Q: The target is a bacterial adenylate cyclase, with this sequence: MNAGTHREIERKFLVRKLPDDLTSCRSTEILQGYLVSLDDGLQVRLRKSGERYTLTFKRGRGNVREEREIQLTATQFETLWPATEGRRLVKTRSEIPLGERTVEIDVYHGRHEGLVVAEVEFDEEEAAKNFQPPDWLGDDVTGDPRYSNQLLAS

The starting design is a helical minibinder of 77 residues: SEEERRRLREAERFLRELRRDLRGRPSSELQEALRRVEEDVYDQMDSGQASRELLTLYARILFAAGDAVDEAERRRR

The predicted pose of the binder on its target:
């Protein structure tokens, strides 16, 4: 198991209008639930993304977060999944190219039906600061707790 | 359970030791500590006895050890 810490730099936006070509993009159903979710941003998260199952340890500071991720078997996921009751979300993630970048568009289901959020990842904080969103992206909600996945899952 | 309480005490002791002397530990010892925590996580998953409290301690241990490894590597630069 490789235990290295990975930095994640991203910005989040509401989506005003879904791109017309979304159905031609690769999409994946994501089931995720939180085993641990603390006020200081420490999280332990289970996720099923298509046929991939993971356990992720996260700590966050606004738009820059650190994570360590462990791959799971389906059986391991199913064993832990009941412990996430009451702290789950379901979304469909599509990936759309935007120049040299990929934008992840999450369409939420269930309790948050109708919510659509775009996430853009960056290699450096300066690139994140200078990013100019296209017209189909709406409000920048980076760091807004109302749109954090752990709160949406509560 | 009594086994869960034992694991909690062990994890708490380990975390206190890491926090006390992160700069003094060799990188190989910290890497071994990370591996042991990961093995304990797998044991919990296989036993079906995931505890939020234990997973919280494991998360804190993983990041504390990772911070120490990162700091040790920065000193070599």
């Amino acid at each position: 198991m490789n235990a290295g810490t990975h930095r994640e730099i991203e910005r989040k936006f509401l989506v005003r209008k879904l791109p017309d070509d979304l159905t031609s993009c690769r999409s994946t159903e994501i089931l995720q639930g939180y085993l641990v979710s603390l006020d200081d941003g420490l999280q332990v998260r289970l996720r099923k993304s298509g046929e991939r199952y993971t356990l992720t340890f996260k700590r966050g500071r606004g738009n820059v977060r650190e994570e360590r991720e462990i791959q799971l078997t389906a059986t391991q996921f199913e064993t832990l999944w009941p412990a996430t009751e009451g702290r789950r979300l379901v979304k469909t993630r599509s990936e759309i190219p935007l120049g040299e970048r990929t934008v992840e568009i999450d369409v939420y289901h269930g309790r948050h039906e109708g919510l659509v959020v775009a996430e853009v990842e960056f290699d450096e904080e300066e690139a994140a600061k200078n990013f100019q969103p296209p017209d189909w992206l709406g409000d920048d909600v980076t760091g807004d707790p109302r749109y954090s996945n752990q709160l949406l899952a509560s | 359970s009594e086994e869960e309480r034992r694991r909690l005490r062990e994890a708490e002791r380990f975390l206190r030791e890491l926090r006390r002397d992160l700069r003094g530990r060799p990188s190989s010892e910290l890497q071994e500590a990370l591996r042991r925590v990961e093995e304990d996580v797998y044991d919990q998953m296989d036993s079906g006895q995931a505890s939020r409290e234990l997973l919280t301690l494991y998360a804190r241990i993983l990041f504390a050890a990772g911070d120490a490894v990162d700091e040790a590597e920065r000193r070599r630069r």

Where do the two meet?

A: The binder's second and third helices lie against several target strands and a neighbouring helix. There the target offers hydrophobic side chains, including L35, L42, F57, I70 and L80, among polar ones such as D40, R59, R68 and Q76. Every structure and binding outcome here is computed rather than measured.

Q: Judge the design with binder replacements E38→Y and R52→W: does predicted binding drop?

A: Yes, it drops sharply. In the starting design, E38 on helix 2 rests against target M1, while R52 on helix 3 hydrogen-bonds to the backbone of target L35 and A83. With both replaced, the binder cannot be placed reliably. The aromatic rings may be hard to accommodate, but neither can be blamed alone. The start remains the baseline.

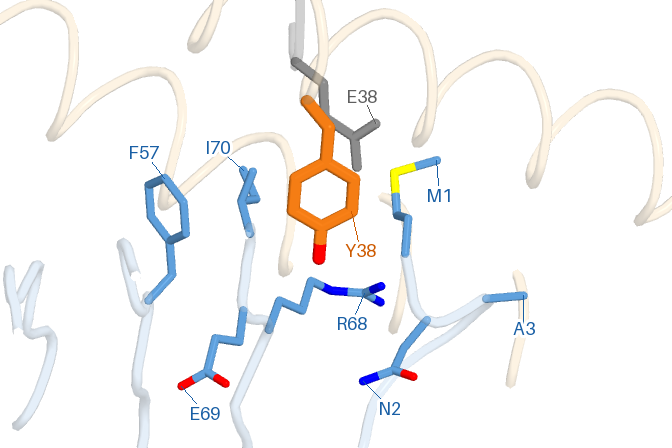
E38→Y is shown near target M1, F57, R68 and I70, with the old side chain gray, the new one orange and target residues blue. Here and below, any dashes link polar atoms that lie close in one sampled model; a bond that most other predictions lack is treated as absent in the text.

Q: Assume F63→W is introduced. Is binding predicted to drop?

A: Yes, it is predicted to drop. F63, on helix 3, sits in a broad target patch made of L42, F57 through R59, and E66 through R68. Tryptophan keeps most of this and reaches target T5, but loses L42, and packing elsewhere against target M1, L35 and Q76 is reduced. The larger ring may nudge the whole binder out of position.

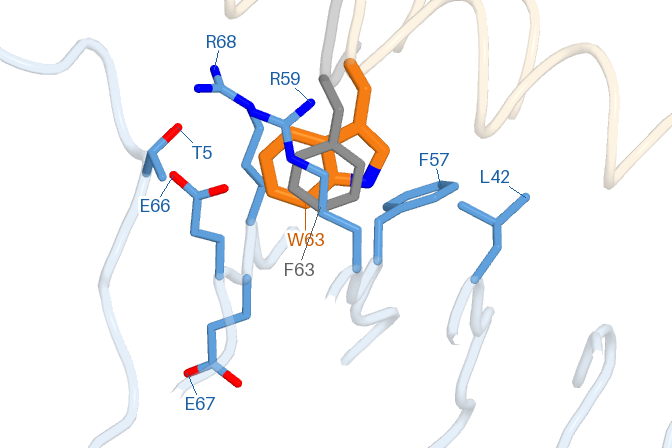
F63→W is shown among target T5, L42, F57, R59 and R68.

Q: Rate F63→A as positive, negative or null for affinity.

A: Strongly negative, by prediction. Alanine leaves only a methyl group where the ring spans the target patch around F57, and no dependable binding arrangement emerges. Together with the tryptophan result, this suggests an anchoring site that needs filling but has limited room.

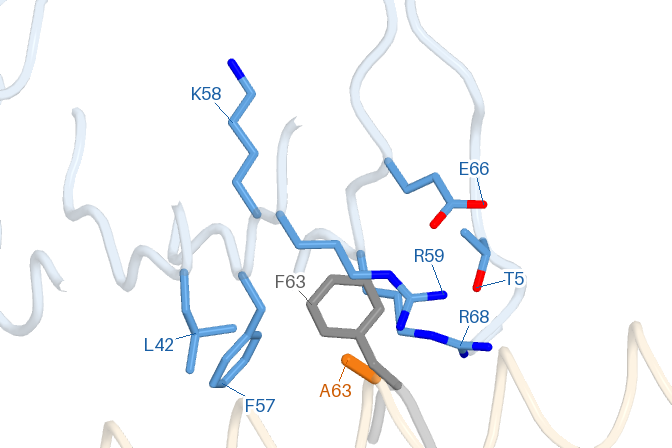
F63→A is overlaid on the baseline's pose, beside target L42, F57, R59 and R68.

Q: True or false: the D67→W design would outperform the baseline in binding.

A: False, it is expected to underperform. D67, on helix 3, forms a salt bridge with target R59, whereas tryptophan finds no lasting partner. Helix 2 also loses packing against target M1 and Q76. A large hydrophobic surface seems a poor substitute for the charge pair.

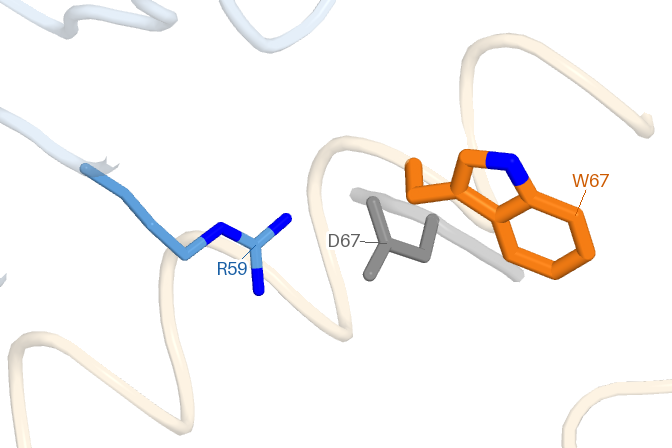
D67→W is shown with target R59.

Q: Does M45→I make this a better or a worse binder?

A: A much better binder, in the prediction, and it becomes the baseline. Methionine at this helix 2 position touches target L72, Q76 and L80. Isoleucine keeps Q76 and L80, while binder E38 and Y42 come away from target M1. Those losses do not explain the gain. Possibly the compact, branched side chain fits against the target helix while giving up less freedom than flexible methionine.

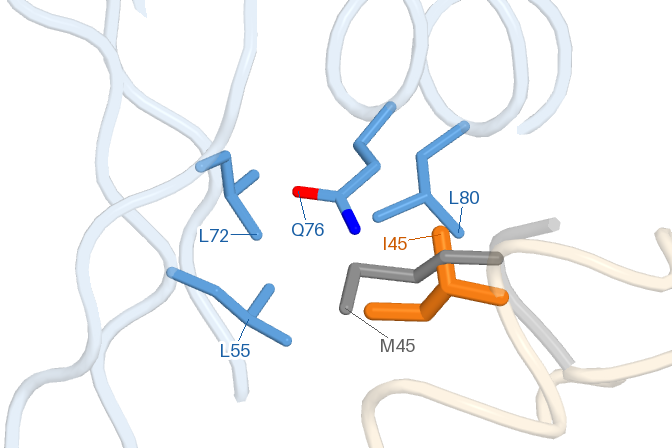
M45→I is shown beside target L55, L72, Q76 and L80.

Q: Explain briefly how Y42→R with A59→L changes binding.

A: The pair erodes predicted binding. On helix 2, arginine preserves tyrosine's contact with target I70 and its hydrogen bond to the backbone of target Q71. On helix 3, leucine adds target V44 to alanine's partners, L42 and F57. Helix 2 gains some packing too, but binder R60 and F63 both lose target L42, and R60 loses its salt bridge to target D40. Leucine may crowd out its neighbours, though its effect is not isolated.

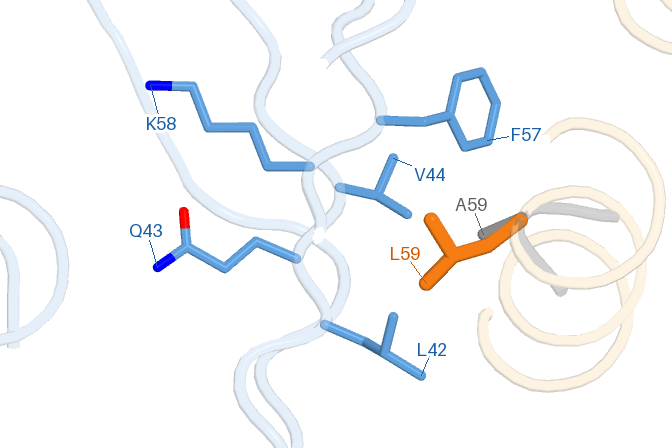
A59→L is shown against target L42, V44 and F57.

Q: Judge the design with L55→E and R60→L: does predicted binding drop?

A: Yes, steeply. Both positions are on helix 3, where binder L55 meets target L35, and R60 pairs with target D40 while lying against L42. The new design has no trustworthy placement on the target. Putting a charge into a hydrophobic contact and removing a salt bridge could each contribute.

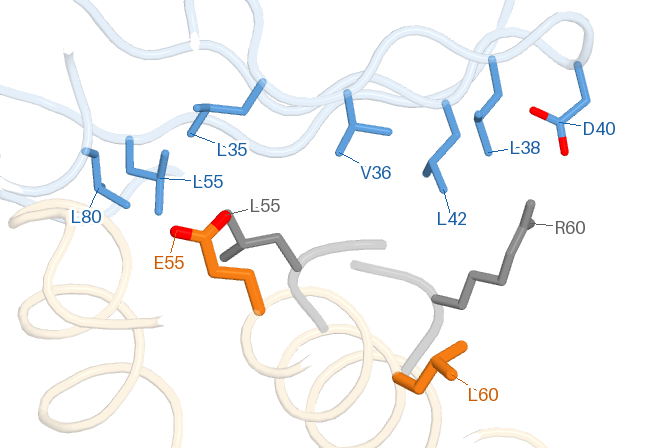
L55→E and R60→L are overlaid on the baseline's pose, near target L35, D40 and L42.

Q: Assume T56→I is introduced. Is binding predicted to drop?

A: No, it is predicted to stay level. Threonine on helix 3 only grazes target V36, L38 and L42, while isoleucine settles against V36 and L38. The hydrophobic match looks suitable but brings no clear advantage, so the baseline keeps threonine.

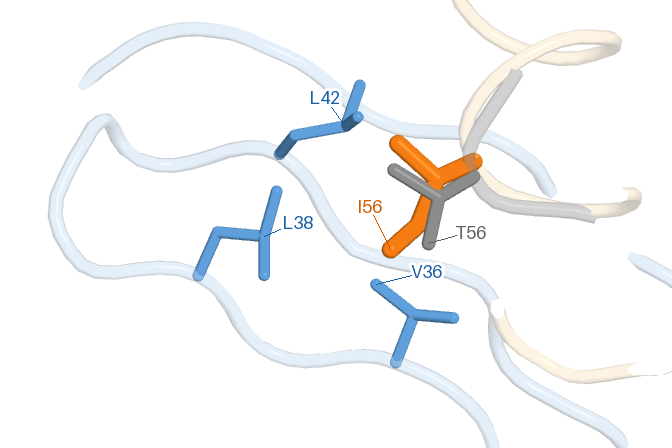
T56→I is shown with target V36, L38 and L42.

Q: Rate Q31→H as positive, negative or null for affinity.

A: Null, going by the prediction. Neither glutamine nor histidine at this helix 2 position makes a persistent contact with the target, which probably explains the indifference. The baseline is unchanged.

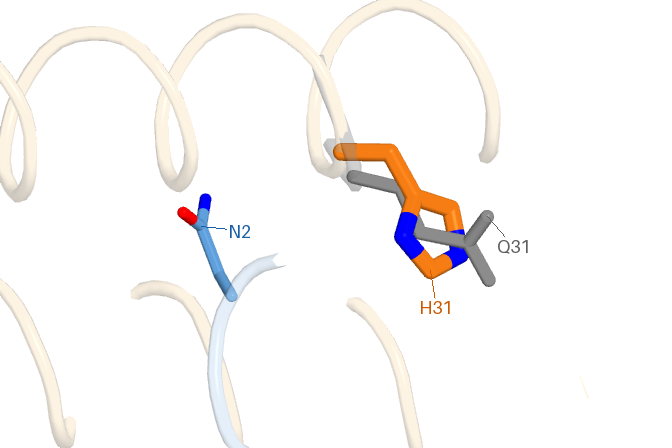
Q31→H is shown with target N2.

Q: True or false: the R52→V design would bind better than the baseline.

A: False, the two are predicted to tie. Arginine hydrogen-bonds to the target backbone at L35 and A83, but also sits near the positive charge of target R87. Valine merely brushes target L35 and V36, and binder I45 picks up target T79. Relief from repulsion may offset the lost hydrogen bonds. Arginine stays.

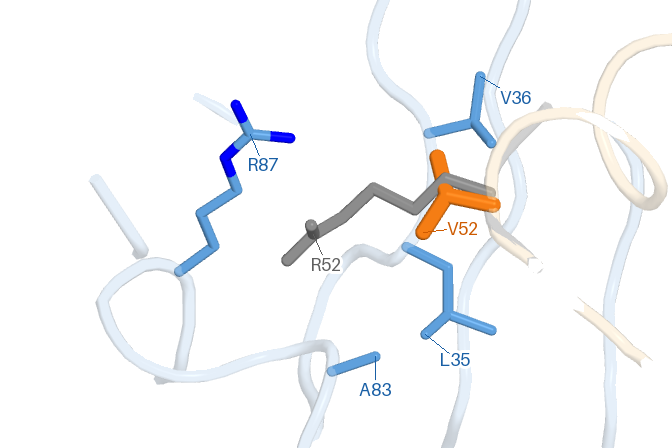
R52→V is shown near target L35, V36, A83 and R87.

Q: Do E38→D and T56→V together make a better or a worse binder?

A: A worse binder, as modelled. In the baseline, E38 forms a salt bridge with target R68, and aspartate retains it. Valine gains packing against target V36 and L38. However, target R68 loses contact with binder L34 and F63 and meets binder L62 instead. The shorter acid may draw that arginine into a less useful position, but valine's share cannot be separated.

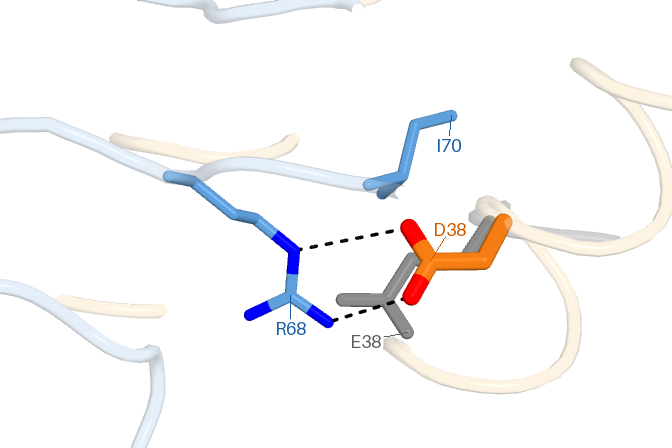
E38→D is shown beside target R68 and I70.

Q: Explain how I45→E with F63→L changes binding.

A: It severely erodes predicted binding. In the baseline, I45 lies against target Q76 and L80, and F63 fills the patch around target F57. With both replaced, no convincing complex forms in the model. Glutamate brings charge to a largely hydrophobic contact and leucine lacks the ring's broad face, so both helices may lose their hold at once.

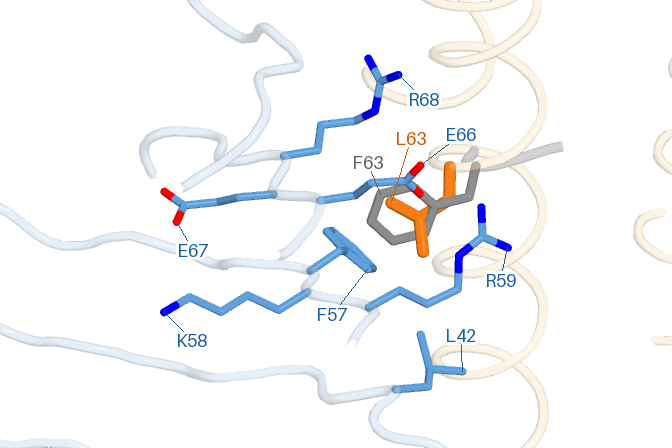
F63→L is shown among target L42, F57, R59 and R68.

Q: Judge the design with L18→V and S27→L: does predicted binding drop?

A: No, it climbs, and both replacements join I45 in the baseline. Position 18 on helix 1 and position 27 on helix 2 have no stable target contact before or after. At the interface, binder I45 gains target T79, but that also happens with R52→V, which ties. The contacts therefore leave the gain unexplained. An adjustment within the helical bundle is plausible, from either replacement or both.

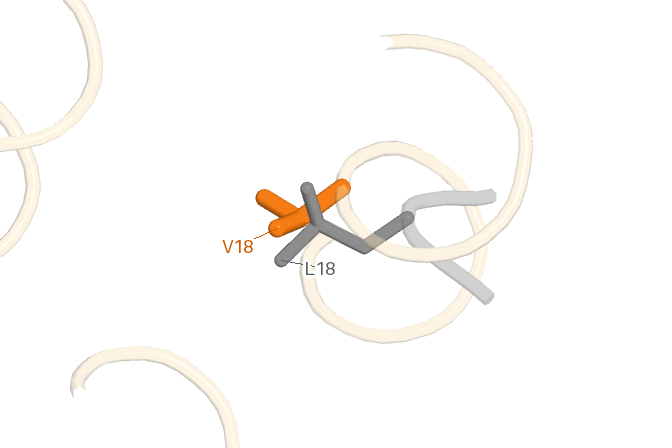
L18→V is shown with no target residue close enough to draw.

Q: Assume L62→P and F63→W are introduced. Is binding predicted to drop?

A: Yes, it is predicted to drop a long way. Binder L62 lies against target F57 and R68, and proline holds neither. Tryptophan only skims target R59 and R68, in place of phenylalanine's extensive packing. Proline lacks the backbone hydrogen a helix needs and may distort helix 3, compounding a replacement that already fares poorly alone.

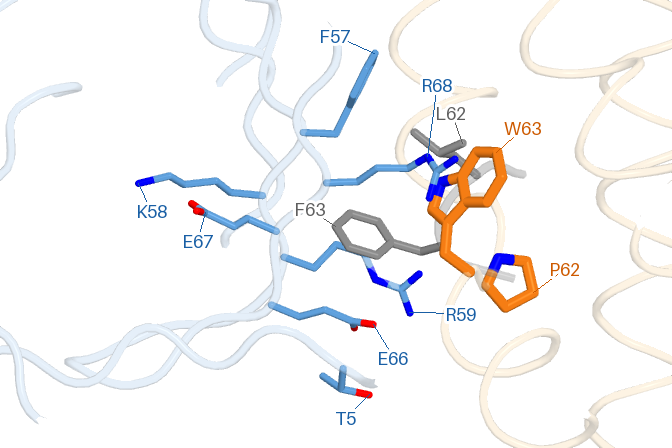
L62→P and F63→W are shown near target F57, R59, E66 and R68.

Q: Rate R52→M as positive, negative or null for affinity.

A: Null is the prediction, so the baseline stands. Methionine gives up arginine's hydrogen bond to the backbone of target L35 and removes the like charge near target R87. It makes only glancing contact with target L35, V36 and R87, while binder E38 gains target M1. As with valine, the losses and gains appear to balance.

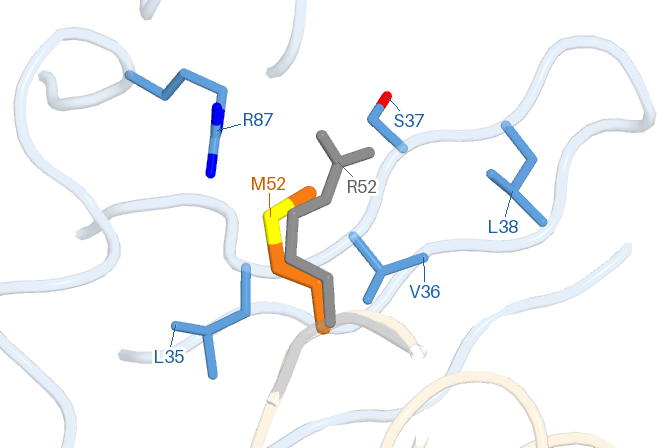
R52→M is shown near target L35, V36 and R87.

Q: True or false: the Y42→D design would outperform the baseline in binding.

A: False, it is expected to underperform. Tyrosine lies across target I70 and Q76 and hydrogen-bonds to the backbone of target Q71. Aspartate scarcely reaches I70 and Q76. Binder I45 also loses target T79, and binder D67 ends up near the like charge of target E66. A short acid seems unable to span the gap that tyrosine fills.

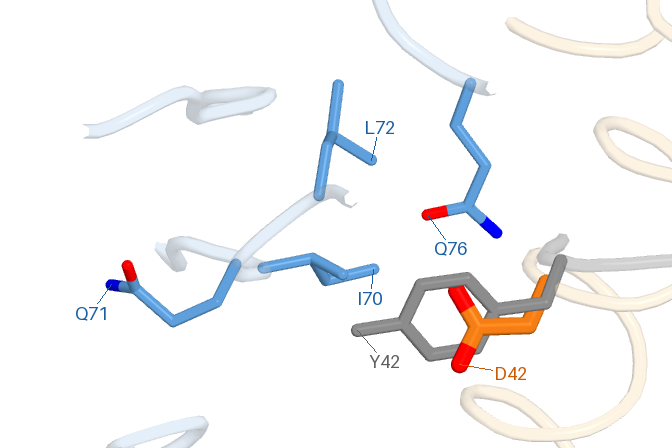
Y42→D is shown beside target I70, Q71, L72 and Q76.

Q: Do E38→R and R60→K together make a better or a worse binder?

A: Neither; predicted binding stays comparable, and the pair is not carried forward. Position 38 loses its salt bridge to target R68 and position 60 loses its bridge to target D40, yet they still lie against target I70 and L42, respectively. Binder V41 gains target F57. The packing of these long side chains may matter more than their charge pairs, or the new contact may compensate.

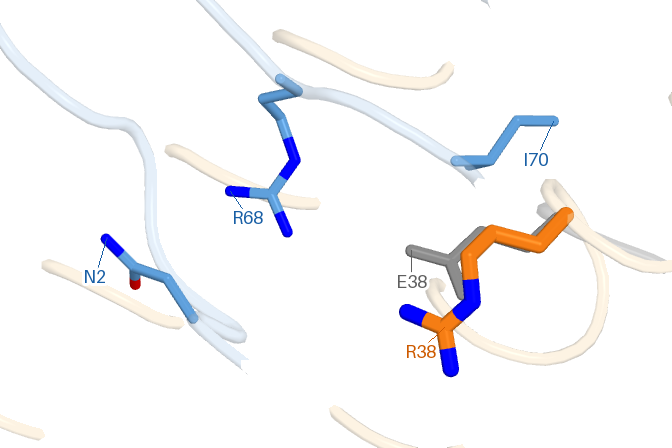
E38→R is shown with target N2, R68 and I70.

Q: Which design comes out best overall?

A: The one carrying L18→V, S27→L and M45→I, which is predicted to bind far better than the start, with a confidently modelled interface. Its sequence is: SEEERRRLREAERFLREVRRDLRGRPLSELQEALRRVEEDVYDQIDSGQASRELLTLYARILFAAGDAVDEAERRRR

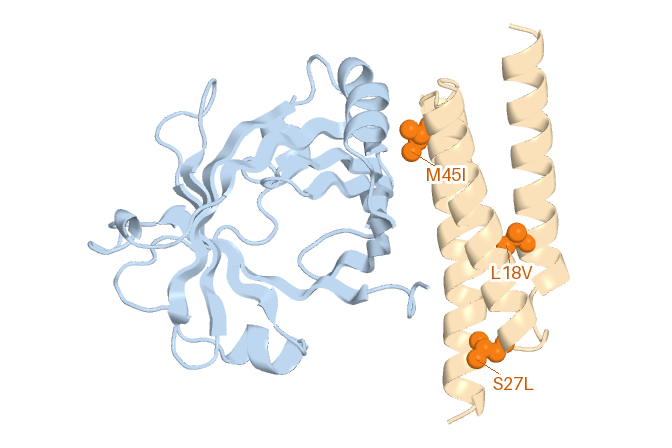
The whole final complex is shown with the target pale blue, the binder pale orange and side chains that differ from the start as orange spheres.

Q: What does this target want from a binder?

A: The predictions favor closely fitted hydrophobic side chains on both contacting helices. On helix 3, that means phenylalanine at 63 in the patch around target F57, ahead of both tryptophan and alanine. Binder L55, A59 and L62 extend that surface, though the evidence for each comes from paired replacements. On helix 2, they favor isoleucine over methionine at 45, against target Q76, T79 and L80, and a side chain at 42 with tyrosine's reach to target I70 and the Q71 backbone.

Around this core, they favor keeping D67 opposite target R59. Long side chains appear to suit binder positions 38 and 60, even without their salt bridges, while 31, 52 and 56 tolerate the single replacements tried. Away from the interface, binder V18 and L27 help as a pair.

The predictions argue against shrinking or enlarging the ring at 63, or putting a short acid at 42. Less directly, they discourage acids at 45 and 55, extra bulk at 59, aromatics at 38 and 52 together, and proline within helix 3. Added contacts alone do not ensure better predicted binding, so a replacement is best weighed by whether its neighbours keep their fit as well.